Changes to an antibody Fv directed at an MqsA family antitoxin

The starting design was an antibody Fv seated across loops, strands and a helix of its target, a type II toxin-antitoxin system MqsA family antitoxin from the Telluria group.

Target sequence: MDGKQKPPSSSDSTTSPSSSSPSTLFDARCAYCGEAGLEVRRVTRHFGRNEHLLLIENIPLYHCPHCAADYFSAQTMHEIERIKSQRLTLAVPRSVPIAEFRS

Starting design: VH: QVQLKESGPGLVQPSQTLSLTCTVSGFSLTDQGVNWVRQATGRGLEWMGGVIPLGKTKYNSALKSRLTITRDTSKSQVFLKMHSLQSEDTATYYCARRHIDDDGFVIAFDAWGQGTTVTVSS VL: DIQMTQSPASLSASLGETVTIECRASEDTNGFLAWYQQKPGKSPQLLIYNAAFLYTGVPSRFSGSGSGTQYSLKINSLQSEDVASYFCQHYFFVPLTFGGGTKLELK

The two are predicted to dock like this:
């Protein structure tokens, strides 16, 4: 193992694999436990409330099979904040049906 | 509210074993990790090791041969044992939380105990 | 292991000044870089994580920047309560390592 750590590489993900099968395409070490074998999953997260709700889809989430950590890379975290701050230009409005649960 | 508190002896003799306890509240050890960090007077901070939510432990390689970290999740306690103490082990010992928040952001040490000072008399 | 080199080791500044503390890593930390403040007799307190994210409750006069192997902490408009030691730390992977610290004093 060389002494230099690499972030996960997008060059190994030019093909769109099934979302049900995580891939160990990266040689990066887990930011939490340090073990190799990170897996990438694509997730949707919501931010804000009510009329200010924002959904961000297709966010790359790292999963470590050794420590079960699920986390975003620092670059992904900054991109999430950029999207939140520029939502008027980056988000596309869509209608979402909302149902209320009756007690 | 998250709290951590270190406890243990303040004075030990060389070659003895140090035993420290970190008692936590406001979070579960099955959800978040706890680490030990020490600081000799007027010096930098040294990460010693830690335990993650699944129970696996990681150690600073310089200390690994004499350091054991364990936990009791039902008592919300993390333990440190370090054998073969020497005068350079005199330090303030902290436990600190490290976790991933609900949004998936890796958080550094965002909660620390007050620290417990251990003096190794020669 | 990633070694953290912090500069300067000590710094004197006047109230209202802007100060900058530097932190260099021996390897890319992928942005997993934190800054801590430690006042005498107290435990460290988190200021900045992920290089530039301000931790809850930290005054906005603190800011972090940098990427890769080079990071900075900036304190705008220095206040008397900012007299402390400051440490950078990477948390990319174990072992976690801290910079040697910067002691900030008032002139």
């Amino acid at each position: 193992m060389d002494g230099k750590q690499k972030p996960p590489s997008s060059s190994d993900s030019t093909t769109s694999p099934s979302s049900s099968s995580p891939s160990t395409l990266f040689d990066a070490r887990c930011a939490y436990c340090g073990e190799a074998g990170l897996e990438v999953r694509r997730v949707t997260r919501h931010f804000g409330r009510n009329e200010h709700l924002l959904l961000i889809e297709n966010i790359p989430l790292y999963h470590c099979p050794h420590c079960a950590a699920d986390y975003f890379s620092a670059q992904t975290m900054h991109e999430i904040e950029r999207i939140k701050s520029q939502r008027l230009t980056l988000a596309v409005p869509r209608s979402v049906p909302i149902a209320e649960f009756r007690s | 509210q998250v709290q951590l508190k270190e406890s243990g002896p303040g004075l030990v003799q060389p070659s003895q074993t140090l035993s420290l306890t970190c008692t936590v509240s406001g979070f579960s050890l099955t959800d978040q990790g706890v680490n030990w960090v020490r600081q000799a007077t007027g010096r930098g901070l040294e990460w010693m090791g830690g335990v993650i939510p699944l129970g696996k432990t990681k150690y600073n390689s310089a200390l690994k041969s004499r350091l054991t970290i364990t936990r009791d999740t039902s008592k919300s306690q993390v333990f440190l044992k370090m054998h073969s103490l020497q005068s350079e082990d005199t330090a303030t010992y902290y436990c600190a939380r490290r976790h991933i928040d609900d949004d998936g952001f890796v958080i550094a040490f965002d909660a620390w105990g007050q620290g417990t000072t251990v003096t190794v008399s020669s | 292991d990633i070694q953290m080199t912090q500069s300067p080791a000590s710094l004197s500044a006047s109230l209202g000044e802007t100060v900058t503390i530097e932190c260099r890593a021996s390897e890319d930390t992928n942005g997993f870089l934190a800054w801590y403040q430690q006042k005498p007799g107290k435990s460290p307190q988190l200021l900045i994580y992920n290089a530039a994210f301000l931790y809850t409750g930290v005054p906005s006069r603190f800011s972090g920047s940098g990427s890769g192997t080079q990071y900075s902490l900036k304190i705008n408009s220095l206040q008397s309560e900012d007299v402390a030691s400051y440490f950078c730390q990477h948390y990319f992977f174990v072992p976690l390592t801290f910079g040697g610290g910067t002691k900030l004093e008032l002139k």

Binder residues are prefixed H: (heavy chain) or L: (light chain), target residues have no prefix, and numbering is sequential along each chain. All structures and outcomes came from computational prediction, and none was measured.

CDR-H2 and H:R98 gathered around target loop residues Y32, C33 and C67, and H:K58 formed a salt bridge with E35. CDR-H3 lay along Y71 and F72, with H:F105 reaching M77 and I80 in the helix. CDR-L2 met the same helix, while CDR-L1 and CDR-L3 covered A31 and its surroundings. Each round was compared with the parent, the best design up to that point.

Round 1. H:D103K was predicted to bind better. The aspartate in CDR-H3 had only grazed F72. The lysine lay against F47 and hydrogen-bonded to the backbone of target H46, while its own backbone bonded to R45. Its length and hydrogen-bond-donating tip probably suited this strand. H:K56 also gained a salt bridge with E35, and the change was kept.

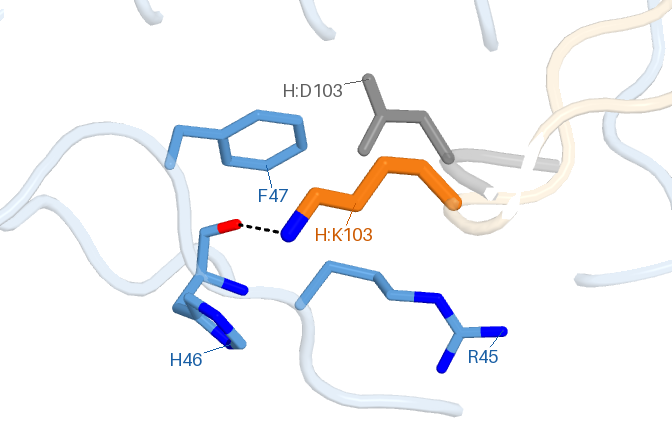
H:D103K beside target R45, H46 and F47, with the old side chain gray, the new one orange and target residues blue. The close-ups each come from a single predicted structure, whose polar contacts are dashed; the text follows the consensus of the predictions, so the two can differ.

Round 2. H:G104K ranked worse. The backbone hydrogen bond to F72 survived, and the new side chain met L61, D70, Y71 and F72. However, neighboring H:K103 lost its bonds to R45 and H46, suggesting that the added bulk disturbed the loop. Glycine stayed.

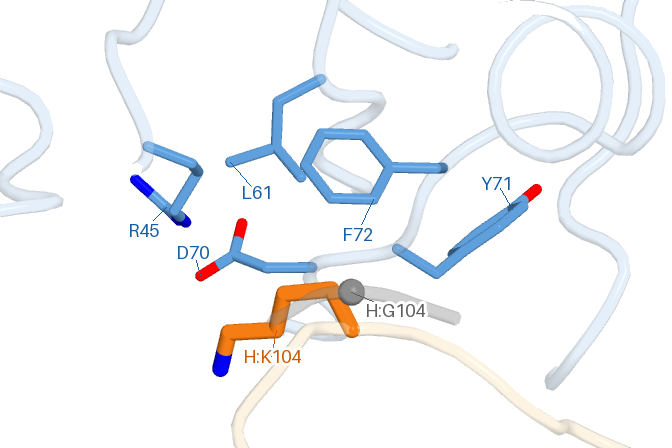
H:G104K with target R45, L61, D70, Y71 and F72.

Round 3. H:L54I with L:N30K was computed to be favorable. Isoleucine rested on C67 as leucine had, and the CDR-L1 lysine, like the asparagine, only brushed A74. These contacts did not explain the gain. Both changes entered the parent.

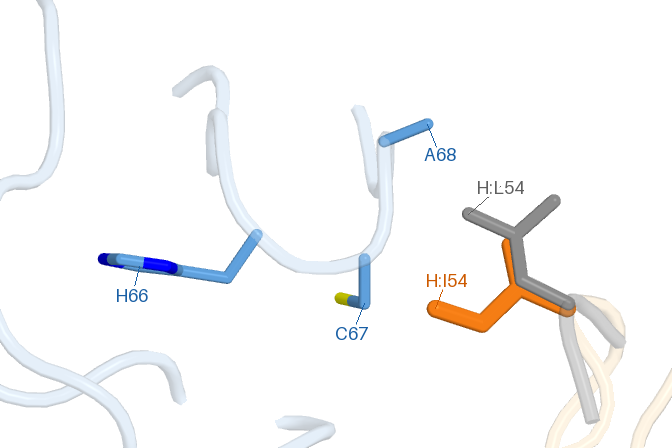
H:L54I near target H66, C67 and A68.

Round 4. With H:I54T, H:F105L, L:A52Q and L:F53L, the modelled interaction got much weaker. H:L105 retained M77 but lost F72 and I80, and L:L53 retained H78 but lost M77 and E81. H:T54 scarcely reached C67, although L:Q52 moved into contact with H78. Losing both aromatic rings from the helix was a plausible cause, but no change was isolated and none was kept.

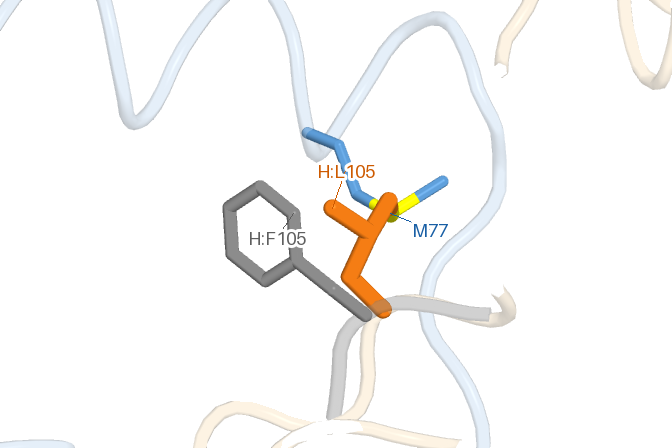
H:F105L near target M77, with the old binder superposed on the new pose.

Round 5. L:F53Y was predicted to be deleterious. The ring still covered M77, H78 and E81, and the tyrosine added hydrogen bonds to M77 and H78, but L:N50 lost its backbone bond to H78. The new bonds may not have repaid that loss and the cost of taking a hydroxyl out of water. Phenylalanine was retained.

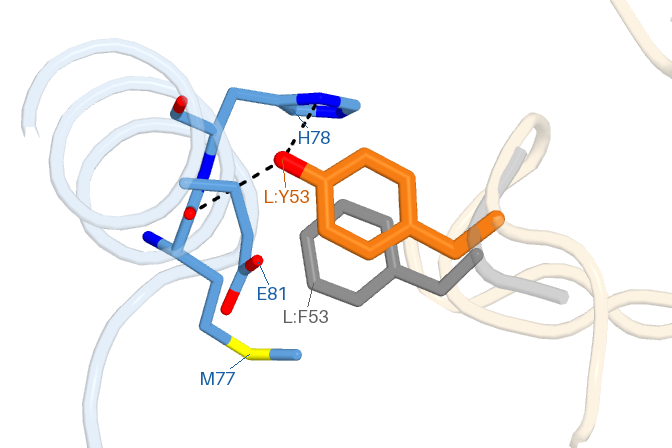
L:F53Y against target M77, H78 and E81.

Round 6. H:K58R, H:I100L, H:K103D and L:F93N together ranked far worse. H:R58 bonded to the backbone of Y32 and C33 but lacked the E35 salt bridge. H:L100 gave up Y32 and D70, H:D103 kept only the backbone bond to R45, and L:N93 lost the phenylalanine's hold on R29 and A31. The binder also moved on the target. With losses so widespread, no single cause could be assigned, and the parent stood.

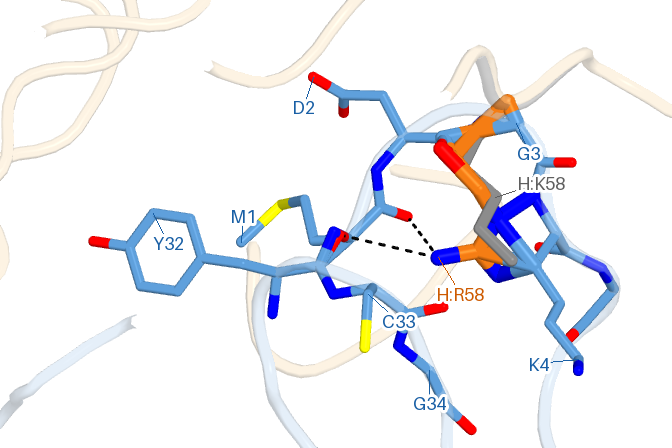
H:K58R with target Y32, C33, G34 and M1 to Q5, the old binder overlaid on the new pose.

Round 7. L:G31D was computed to be unfavorable. Glycine had skimmed A74, and aspartate merely skimmed A74 and H78, while H:I100 lost contact with D70. The carboxylate found no evident partner, which may have made it costly here. It was dropped.

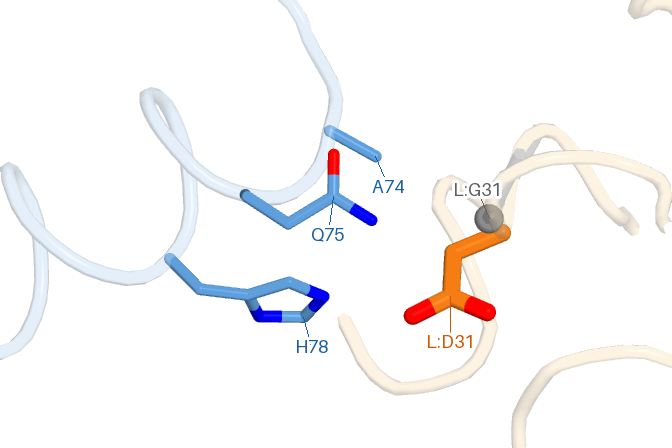
L:G31D near target A74, Q75 and H78, with the old binder overlaid on the new pose.

Round 8. H:F105M was predicted to bind worse. Methionine still touched F72 and M77 but no longer I80, and the binder settled differently. A flexible chain presumably filled this hydrophobic patch less well than the phenyl ring, which was kept.

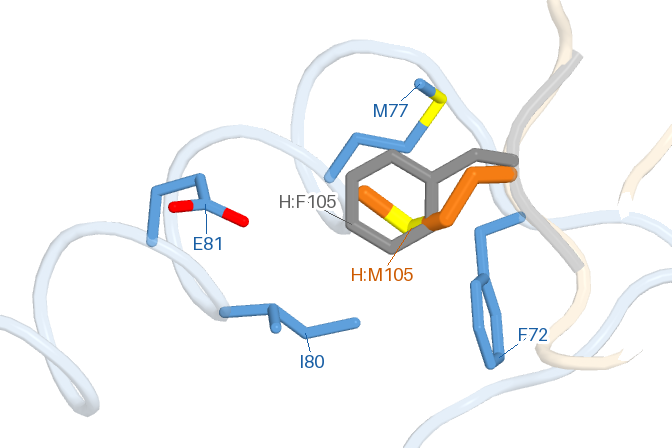
H:F105M among target F72, M77, I80 and E81, with the old binder superposed on the new pose.

Round 9. The modelled interaction weakened with H:K103R and L:F92Y. Arginine abandoned the lysine's contacts with R45, H46 and F47 and lay near K84, where like charges could repel. L:Y92 exchanged faint contacts with R29 and A31 for contact with A28. Positive charge alone seemed insufficient at H:103, although the two changes were not separated. Neither was adopted.

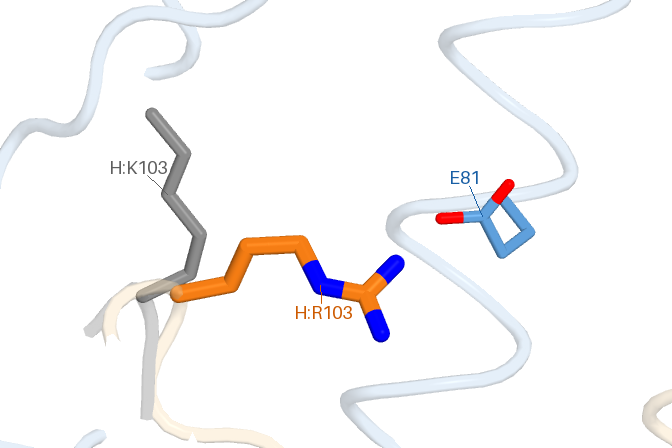
H:K103R with target E81, the old binder overlaid on the new pose.

Round 10. H:I52A ranked worse. Isoleucine had leaned on Y32 and C67, whereas alanine made no consistent contact. The binder shifted and H:K58 lost its salt bridge, suggesting that hydrophobic bulk here helped seat CDR-H2. The parent was unchanged.

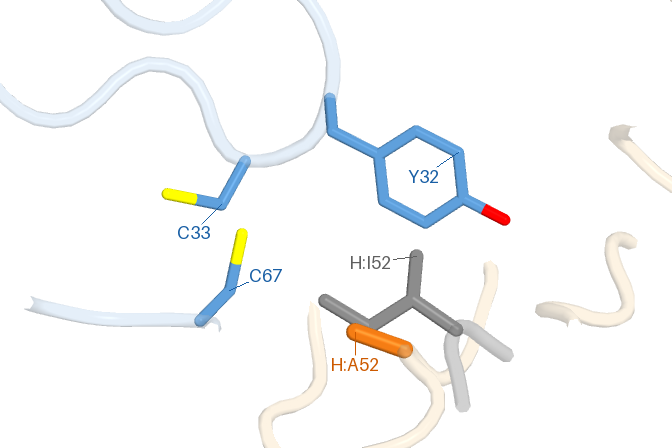
H:I52A beside target Y32, C33 and C67.

Round 11. H:G33K, H:I52L, H:R98M and L:F92K were jointly predicted to be beneficial. In CDR-H1, where glycine had hardly reached Y32, H:K33 lay against it and bonded to its backbone. H:L52 contacted Y32 and C33. H:M98 still held Y32 but lost the arginine's bond to A31, and L:K92 remained peripheral. H:I100 also gained a backbone bond to Y32. Closer enclosure of this tyrosine may have helped, though no single change could be credited. All four were carried forward.

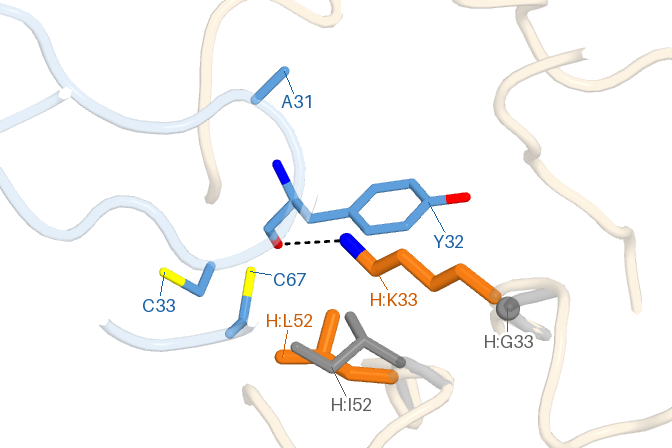
H:I52L and H:G33K around target A31, Y32, C33 and C67, with the old binder superposed on the new pose.

Round 12. H:V106L ranked better. Both residues rested on Y71, and H:I100 gained contact with A69. The slightly larger hydrophobic side chain may have fitted the tyrosine more snugly, and it joined the parent.

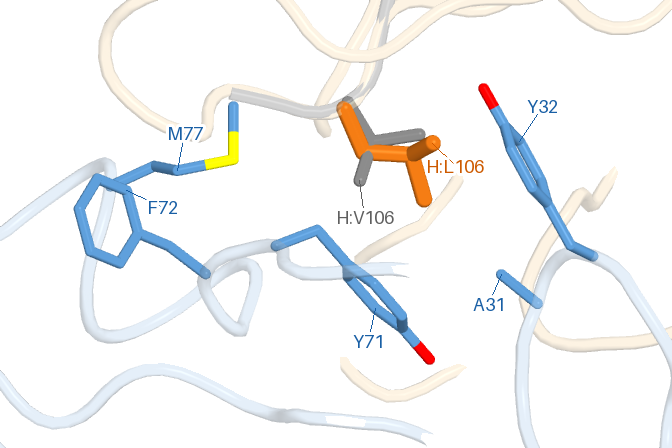
H:V106L with target A31, Y32, Y71, F72 and M77.

Round 13. H:K33G, H:I54R, H:K103D and L:F93W were predicted to bind much worse. Glycine forfeited the hydrogen bond and close contact with Y32, and aspartate kept F47 but lost the bonds to R45 and H46. H:R54 only grazed C67 and A68, while L:W93 still met R29. Reverting the two lysines probably contributed, though neither was tested alone here. The set was discarded.

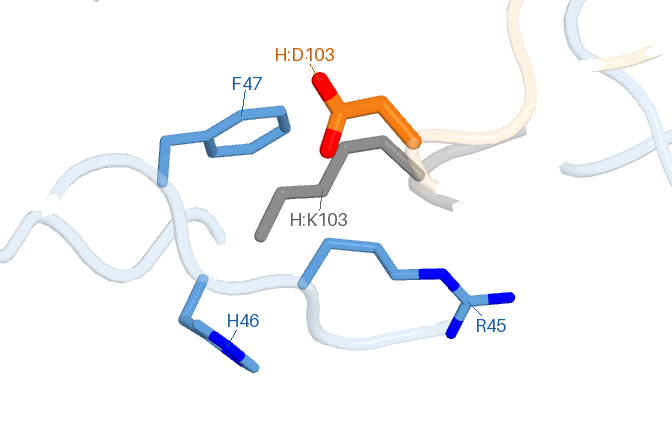
H:K103D beside target R45, H46 and F47.

Round 14. H:K58L was predicted to be neutral. Leucine preserved contact with C33 but lost the hydrogen bond to its backbone and the E35 salt bridge. H:K56 paired with E35 instead, perhaps compensating. The parent kept its lysine.

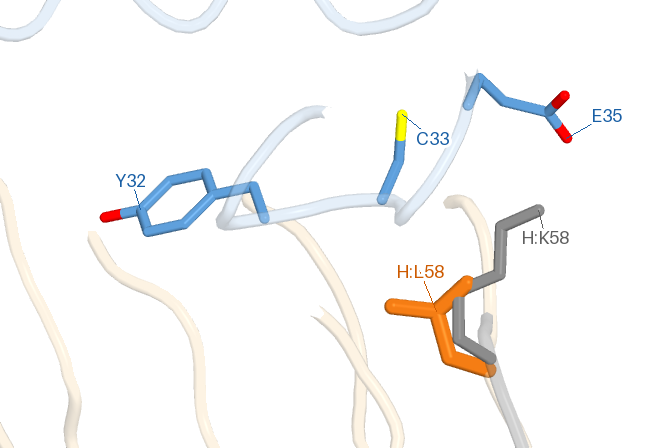
H:K58L near target Y32, C33 and E35.

Round 15. H:I54S ranked about the same. Serine lost the contact with C67, so that contact apparently contributed little in this parent. Isoleucine remained.

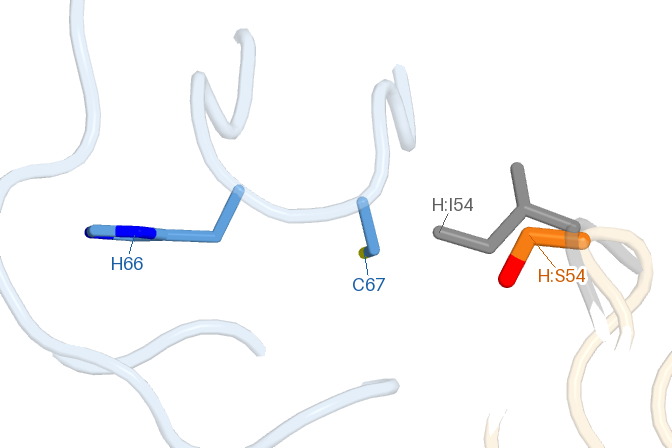
H:I54S near target H66 and C67.

Round 16. H:F105W with L:K30L was computed to be strongly unfavorable. Tryptophan touched F72 and M77 but lost I80 and E81, and nearby H:K103 lost R45 and F47. Leucine, like lysine, only brushed A74. An oversized ring displacing CDR-H3 was a plausible but unisolated cause, and neither change was kept.

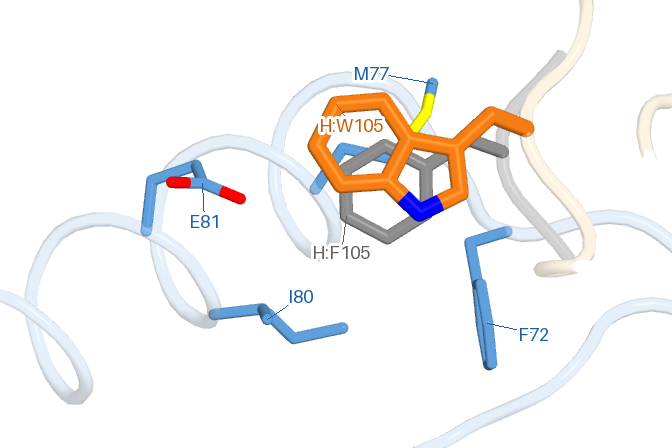
H:F105W among target F72, M77, I80 and E81.

Round 17. H:K56I, H:M98Y, H:K103D and L:F32Y ranked worse. H:I56 lost the backbone of H66 as a bonding partner, H:D103 lost H46 and F47, and H:I100 lost several contacts. H:Y98 added hydrogen bonds to A31 and Y32, and L:Y32 bonded to D27 and A74 but left Y71. The new bonds apparently did not offset the losses, and the parent was retained.

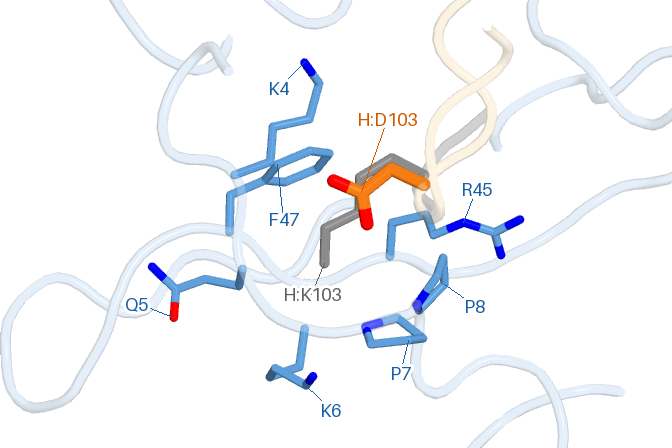
H:K103D with target R45, F47 and K4 to P8, the old binder overlaid on the new pose.

The best design came from round 12 and carried H:G33K, H:I52L, H:L54I, H:R98M, H:D103K, H:V106L, L:N30K and L:F92K. It was predicted to bind far better than the starting design, with a confidently modelled interface.

Final design: VH: QVQLKESGPGLVQPSQTLSLTCTVSGFSLTDQKVNWVRQATGRGLEWMGGVLPIGKTKYNSALKSRLTITRDTSKSQVFLKMHSLQSEDTATYYCARMHIDDKGFLIAFDAWGQGTTVTVSS VL: DIQMTQSPASLSASLGETVTIECRASEDTKGFLAWYQQKPGKSPQLLIYNAAFLYTGVPSRFSGSGSGTQYSLKINSLQSEDVASYFCQHYKFVPLTFGGGTKLELK

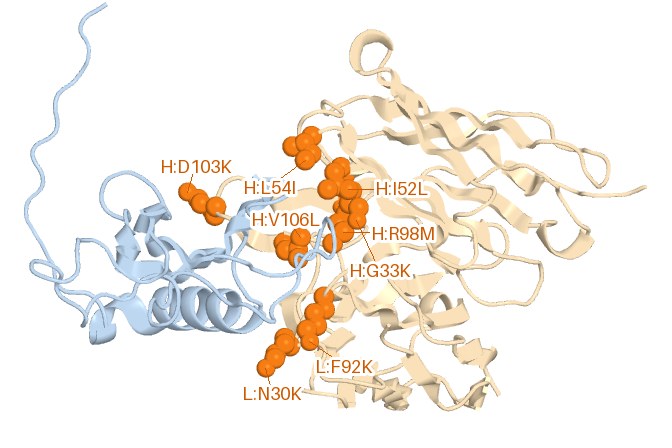
The final complex, with the target pale blue, the binder pale orange and side chains that differ from the start as orange spheres.

The predictions favored a binder that enclosed target Y32, using a sizeable aliphatic residue at H:52 together with H:K33, H:M98 and H:I100, although the last three were never changed alone. They favored lysine at H:103 for the R45 to F47 strand, glycine at H:104 beside F72, and leucine at H:106 against Y71. The M77 helix was best served by phenylalanines at H:105 and L:53. H:54 and H:58 were more forgiving, each accepting a quite different side chain without predicted gain or loss. The predictions argued against aspartate at H:103 or L:31, a bulky residue at H:104, alanine at H:52, and replacing either helix-facing phenylalanine, even when the replacement added hydrogen bonds.